# Designing a minibinder against GbCGDNIH1_1393

The target is the UPF0262 protein GbCGDNIH1_1393.

Target sequence: MSAKQDDTQPIQAASKRLLKVILEGEALTRLSPLQEMDRAQAVADLEAENVFSLERPLPGMTPVSEQGPYVLHLSIQEGRLIFDIRRQDDTFLTVLALALGPFRRLIKDYHLLVDSYVKAVQEAREARIQAIDMGRRGLHNEGAELMRHRLNGKISIDFETARRLFTLVCVLHQRI

Starting binder: MDELIKEIEELIKKAAKIAKKKDPKDRKKMEKGLKFLKDKFEYAKELVKKYNTESVYSWLEVILKFLKELEKQ

The predicted pose of the binder on its target:
């Protein structure tokens, strides 16, 4: 849909999106202020506009174009990123698990940059705040590329949707 | 929704007045925090006009929470 996306809501566009994103995990009760803002903004941005659909029909199921929109329950369990994908009515549709390993360095960098940003703001170091902001943008873009790469062949997703999902992965994983 | 947006607008004005009464270093720190929250608020208001209000409502509540915390510093 690169150059020919409709502004209206054709059935495929309306069905090829996340309707709602639900995060699950103990880490959500211990977010720093910047992380809490990142979480809230990413969820709001995702639910406002996104591109997300299964790339293959499920066995014995209706065509992919008729399965969405989806409700996504996102969590990290036993070193895996879990996409619990459900129908609009929150009934089970499928589950996808990605190894968390490829994301761990980026997640670590996210938390280091959050800490550095808070410190730079507390010390009112304008040039450092600007440099950290640039680093954070680059990190989220890199996370988006990794997310799209890992989902290739499984979930069709645009860059901005991938970027917001990467942000959510970072807030779900407080440590290692 | 209109009441939450109005409450945030009033707190932004209040926080700006409080910041002007602080010593230069503390004022600069508070003004940077306030600018961050104001920018997020303006973006969230544009989102309310076009899209789903439930998650944007939740985001606005997070903004309000941090404005209240900023005011108390």
């Amino acid at each position: 849909m690169s150059a020919k996306q409709d502004d209206t809501q054709p059935i495929q566009a309306a069905s090829k999106r996340l309707l709602k994103v639900i995060l699950e995990g103990e880490a959500l009760t211990r977010l720093s202020p910047l992380q809490e803002m990142d979480r809230a903004q990413a969820v709001a941005d995702l639910e406002a506009e996104n591109v997300f659909s299964l790339e293959r029909p499920l066995p014995g199921m209706t065509p992919v174009s008729e399965q969405g929109p989806y409700v996504l329950h996102l969590s990290i369990q036993e070193g895996r990123l879990i996409f619990d994908i459900r129908r609009q009515d929150d009934t089970f549709l499928t589950v996808l698990a990605l190894a968390l390993g490829p994301f761990r360095r980026l997640i670590k960098d996210y938390h280091l940059l959050v800490d550095s940003y808070v410190k730079a703001v507390q010390e009112a170091r304008e040039a450092r705040i600007q440099a950290i902001d640039m680093g954070r943008r680059g990190l989220h873009n890199e996370g988006a590329e990794l997310m799209r790469h890992r989902l290739n062949g499984k979930i069709s997703i645009d860059f901005e949707t991938a970027r917001r999902l990467f942000t959510l992965v970072c807030v779900l994983h407080q440590r290692i | 929704m209109d009441e939450l947006i109005k409450e945030i607008e009033e707190l932004i004005k209040k926080a700006a007045k409080i910041a002007k009464k602080k010593d230069p270093k503390d004022r600069k720190k508070m003004e940077k925090g306030l600018k961050f929250l104001k920018d997020k608020f303006e973006y969230a208001k544009e989102l309310v006009k076009k899209y789903n209000t439930e998650s944007v409502y939740s985001w606005l509540e997070v903004i309000l929470k941090f404005l209240k915390e900023l005011e108390k510093q």

All structures and outcomes here are computed predictions, plausible but untested by experiment.

1. The first candidate makes F36->L and L47->Q in the starting binder, our first parent. F36 lies against target L34 and M37, and L47 against target A44 and A48. Predicted affinity falls sharply, and the model cannot place the binder reliably. Shrinking one hydrophobic side chain and making another polar may strip too much from the binder's second helix, though either mutation could be responsible.

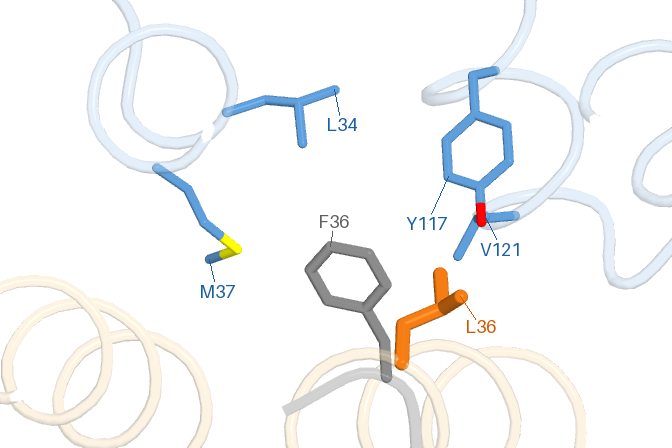
F36->L near target L34, M37, Y117 and V121, with the old side chain gray, the new one orange and target residues blue. The close-ups each come from a single predicted structure, whose polar contacts are dashed; the text counts only contacts that most of the models share.

2. Next is S55->N, in the binder's third helix, where the serine touches target V43 and hydrogen-bonds to target E47. The mutation is predicted to be very harmful, leaving no dependable binding mode. Asparagine can also form hydrogen bonds, so its extra size or different geometry is the likelier problem.

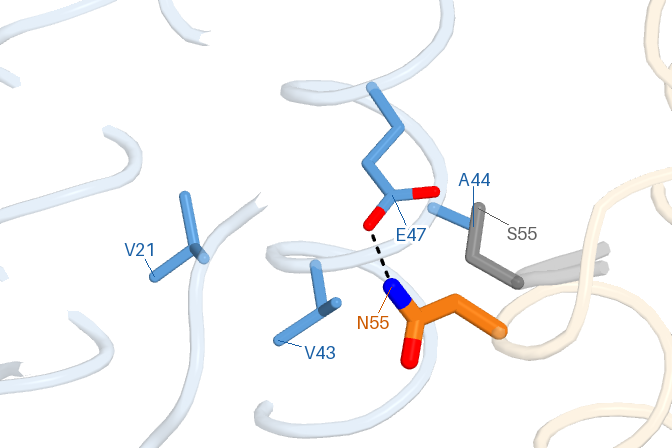
S55->N with target V21, V43, A44 and E47.

3. Here S55->N comes with K65->P, which replaces a lysine salt-bridged to target E36. Computed binding goes far down, and the binder's position is uncertain. Proline removes the charge and tends to break helices, but the asparagine is damaging enough alone that we learn little about position 65.

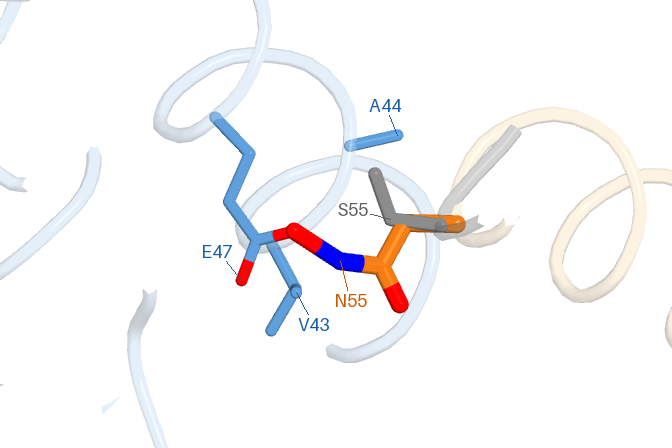
S55->N beside target V43, A44 and E47.

4. W59->F changes a third-helix tryptophan resting on target M37, A40 and Q41. This is predicted to improve binding greatly, and the candidate becomes the parent. The phenylalanine keeps those contacts and adds target A44. Alanines leave a shallow, nonpolar patch on a helix, and the smaller ring probably sits more snugly there.

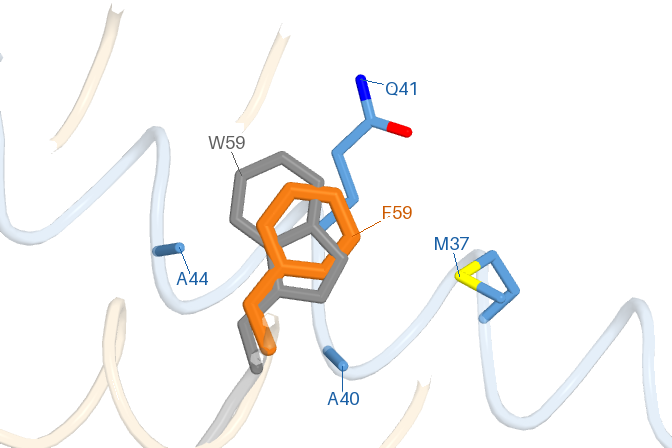
W59->F among target M37, A40, Q41 and A44.

5. F36->Y adds a hydroxyl to a ring that, in this parent, contacts target L34, M37 and Y117. The change is predicted to be harmless but no help, so the parent stays. Tyrosine holds L34 and M37 while losing Y117, which suggests that the ring matters and the hydroxyl is simply tolerated.

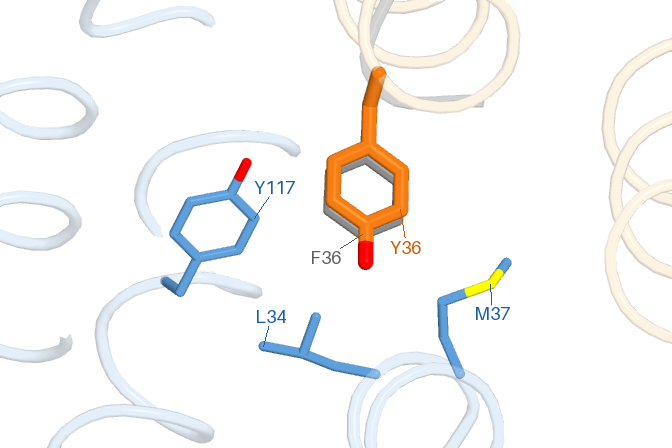
F36->Y with target L34, M37 and Y117.

6. F36->H puts a different ring in place of the phenylalanine against target L34, M37 and Y117. The candidate is inferior by the score. Histidine only grazes Y117, and binder K29 and K32 lose their contacts with target Q122 and A124, respectively. A smaller, more polar ring probably covers this greasy patch poorly, loosening the neighboring stretch of helix.

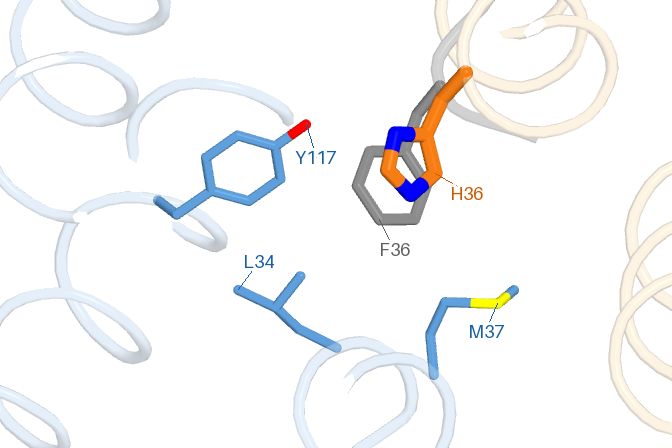
F36->H beside target L34, M37 and Y117.

7. S55->M is paired with I63->V. The serine touches target V43 and hydrogen-bonds to target E47, while the isoleucine meets target M37. Predicted affinity drops steeply, with no trustworthy complex to inspect. Methionine may crowd position 55, and valine may fall short of M37, but the effects cannot be separated.

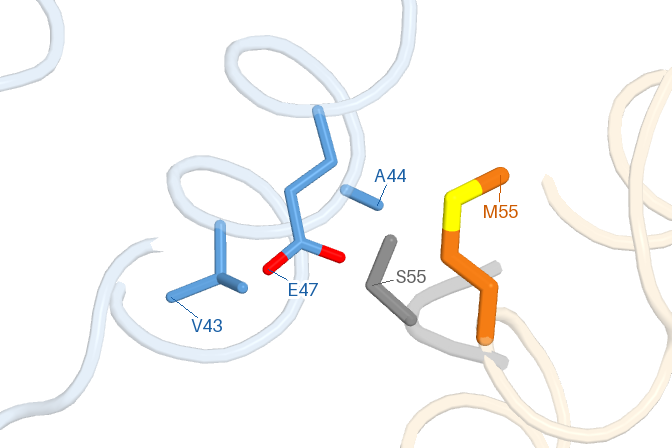
S55->M near target V43, A44 and E47.

8. K32->L and L47->N both alter the second helix. The lysine lies along target A124 and forms a salt bridge with target E126, and the leucine touches target A44. Together they are predicted to be helpful, and both pass into the new parent. Binder L32 keeps A124 and E126 and gains target I129. Binder N47 makes no lasting contact, and binder S55 slips off target V43. Hydrophobic contact at 32 may be worth more than an exposed salt bridge, though neither mutation is tested alone.

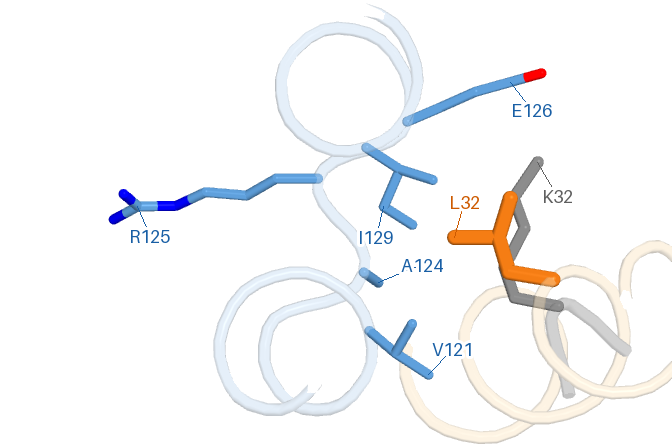
K32->L with target V121, A124, R125, E126 and I129.

9. F36->H is now combined with I63->F. Both original residues contact target M37, and F36 also reaches target L34 and Y117. The pair is predicted to impair binding severely, and no clear docking emerges. Histidine cost less by itself in an earlier parent, so a bulky ring at 63 may be adding a clash near M37.

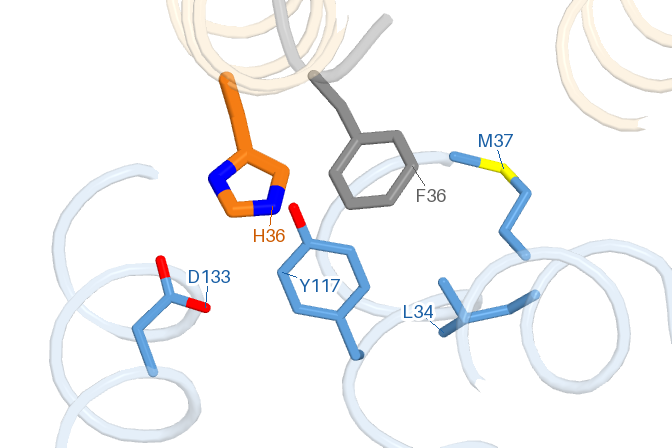
F36->H among target L34, M37, Y117 and D133.

10. L32->M and F36->W replace the leucine against target A124, E126 and I129 and the phenylalanine against target L34, M37 and Y117. Computed binding is essentially unchanged, and the parent is kept. Methionine preserves the leucine's contacts, while tryptophan retains L34 and M37 but not Y117. Both sites seem to allow some variety among large hydrophobic side chains.

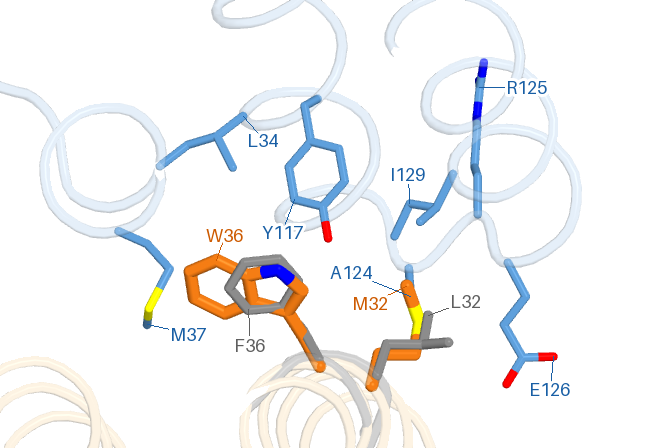
L32->M and F36->W with target L34, M37, Y117, A124, E126 and I129.

11. Y51->I changes a binder loop residue touching target A48, and V62->L a third-helix residue set against target E36, M37 and A40. The candidate is far inferior by the score, and its placement is unreliable. Leucine may be too long for the space at 62, or the loop may need a ring at 51.

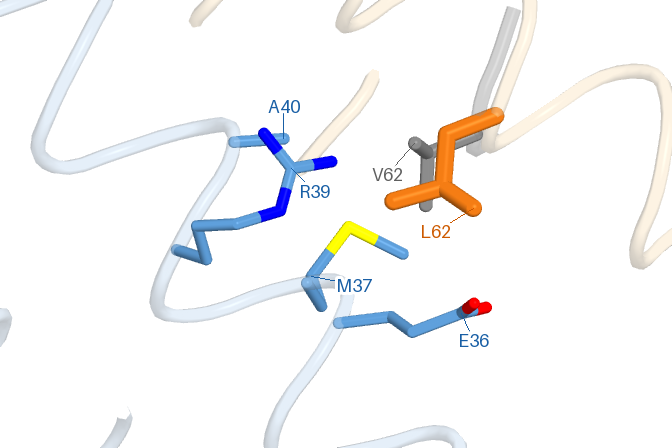
V62->L overlaid on the parent's pose, near target E36, M37, R39 and A40.

12. L37->D and K40->E introduce acids into the second helix. The leucine just brushes target M37, whereas the lysine lies against it and hydrogen-bonds to target Q41. Predicted affinity plunges, and the model finds no convincing arrangement. Negative charge probably suits this acid-rich target helix badly, and aspartate in place of leucine could also destabilize the binder's fold.

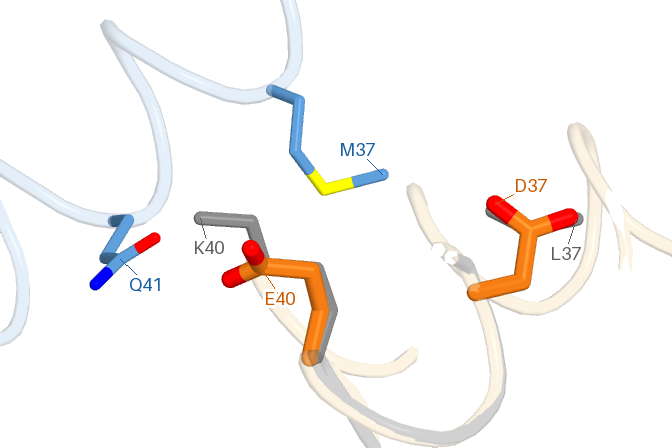
K40->E and L37->D overlaid on the parent's pose, with target M37 and Q41.

13. S58->E alters a third-helix serine that has no consistent contact with the target. It is predicted to be neutral and is not kept. The glutamate also stays clear, which probably explains why its charge is tolerated. Binder Y51 gains a hydrogen bond to target E49 and binder S55 a contact with target E47, to no computed benefit.

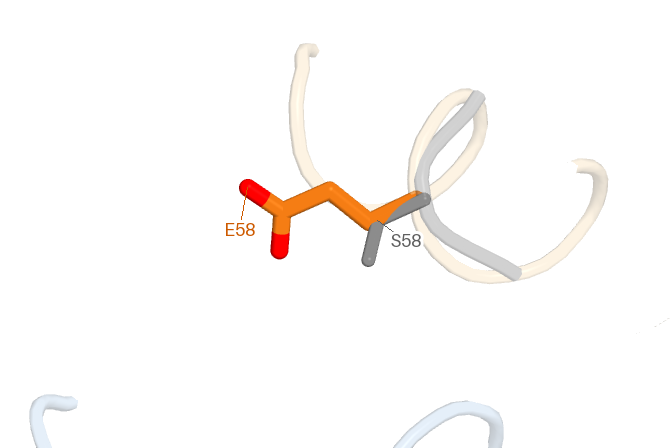
S58->E, with no target residue near enough to draw.

14. K28->E and S55->D replace residues touching target A124 and A44, respectively. The combination is predicted to be highly harmful, and the binder has no well-defined position. Aspartate at 55 would bring extra bulk and a like charge near target E47, and the charge reversal at 28 may contribute too.

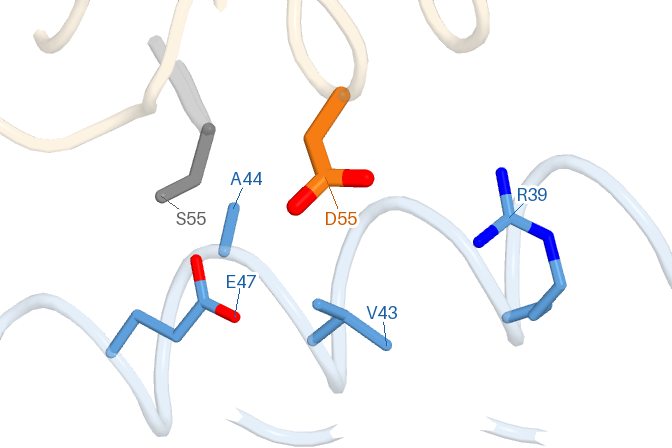
S55->D beside target R39, V43, A44 and E47.

15. S55->A removes a hydroxyl next to target A44, while F59->Y adds one to the ring covering target M37, A40, Q41 and A44. Computed binding goes down, and the parent stands. Alanine still touches A44, whereas tyrosine gains a hydrogen bond to Q41 but loses A44. Tryptophan at 59 also lacked that contact, hinting that it matters, although the lost serine hydroxyl may share the blame.

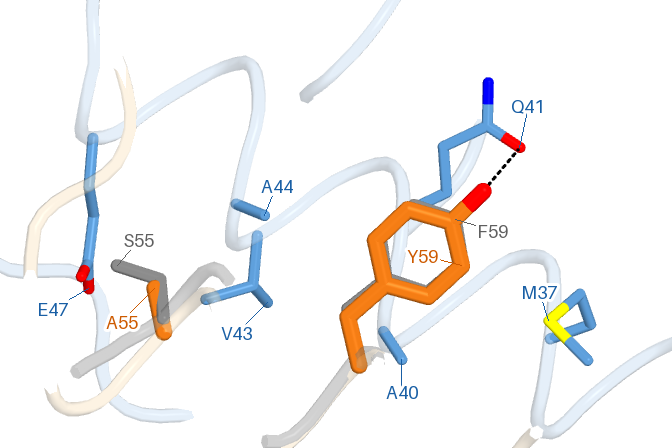
F59->Y and S55->A with target M37, A40, Q41, V43, A44 and E47.

16. Y51->F and S55->F put phenylalanines where tyrosine meets target A48 and serine meets target A44. This is predicted to impair binding badly, with no credible docking. A ring at 55 is the likelier cause, since every larger residue tried there has accompanied a steep predicted loss, but the change at 51 is not cleared.

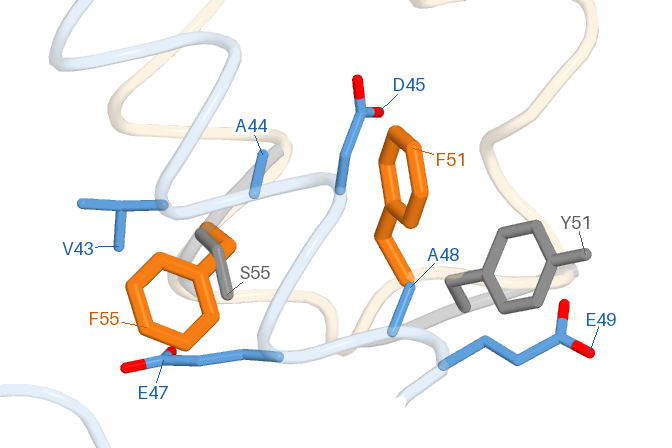
Y51->F and S55->F overlaid on the parent's pose, near target V43, A44, D45, E47, A48 and E49.

17. Y51->H changes only the loop tyrosine that leans on target A48. Predicted affinity holds about level, so the parent remains. Histidine keeps the contact and hydrogen-bonds to the backbone of A48. A polar ring appears to be enough at this edge of the interface.

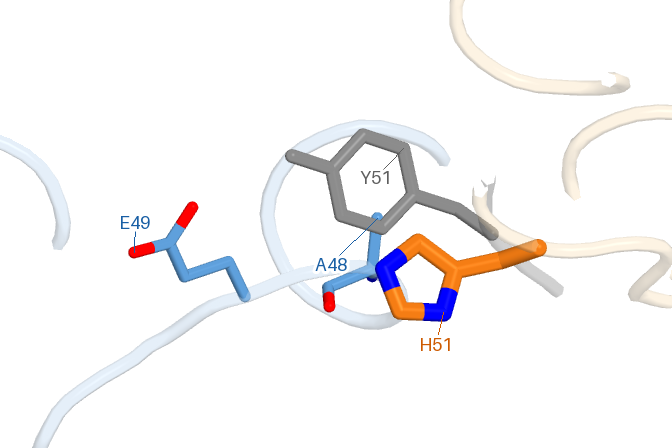
Y51->H next to target A48 and E49.

18. F36->Y is tried with F66->M. The ring at 36 contacts target L34, M37 and Y117, and the one at 66 contacts target P33 and E36. The candidate is superior by the score, and both mutations are kept. Tyrosine retains all of its predecessor's contacts, while methionine holds P33 and trades E36 for target M37. A flexible, nonpolar chain may suit that surface better. F36->Y was neutral in an earlier parent, which points toward M66 without proving it.

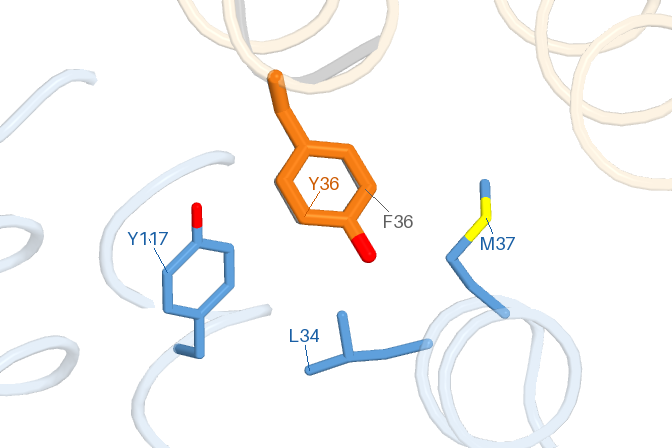
F36->Y against target L34, M37 and Y117.

That last candidate is the best overall, carrying K32->L, F36->Y, L47->N, W59->F and F66->M. Its interface is modelled with confidence, and its predicted binding is far better than the starting binder's.

Final binder: MDELIKEIEELIKKAAKIAKKKDPKDRKKMELGLKYLKDKFEYAKENVKKYNTESVYSFLEVILKMLKELEKQ

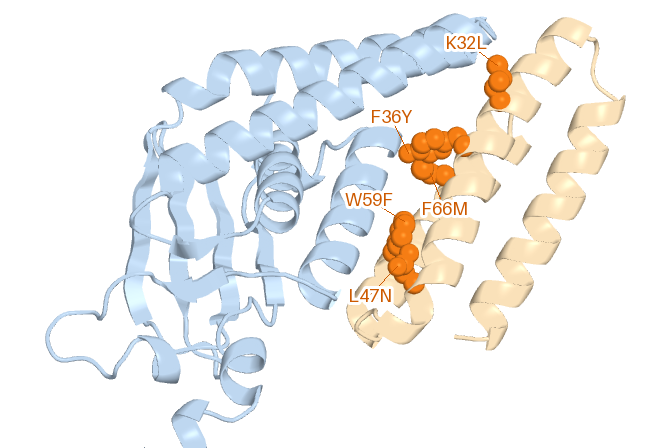
The final complex, with the target pale blue, the binder pale orange and side chains that differ from the start as orange spheres.

The predictions favor hydrophobic cover for the target helix running from P33 to A48, especially around M37, A40 and A44. On the binder, that means phenylalanine at 59, a large aromatic at 36, and the nonpolar V62, I63 and M66. Leucine or methionine at 32 extends the cover to target A124 and I129.

Polar contacts border this core in the final model: binder K40 hydrogen-bonds to target Q41, binder Y43 and Y51 to target D45, and binder E54 forms a salt bridge with target K20. Position 51 accepts tyrosine or histidine, while 55 does best as serine.

The predictions argue against anything larger at binder position 55, histidine at 36, and tryptophan at 59. With less certainty, because these came in pairs, they also disfavor leucine at 36, tyrosine at 59, extra bulk at 62 or 63, and new acids at 28, 37 or 40.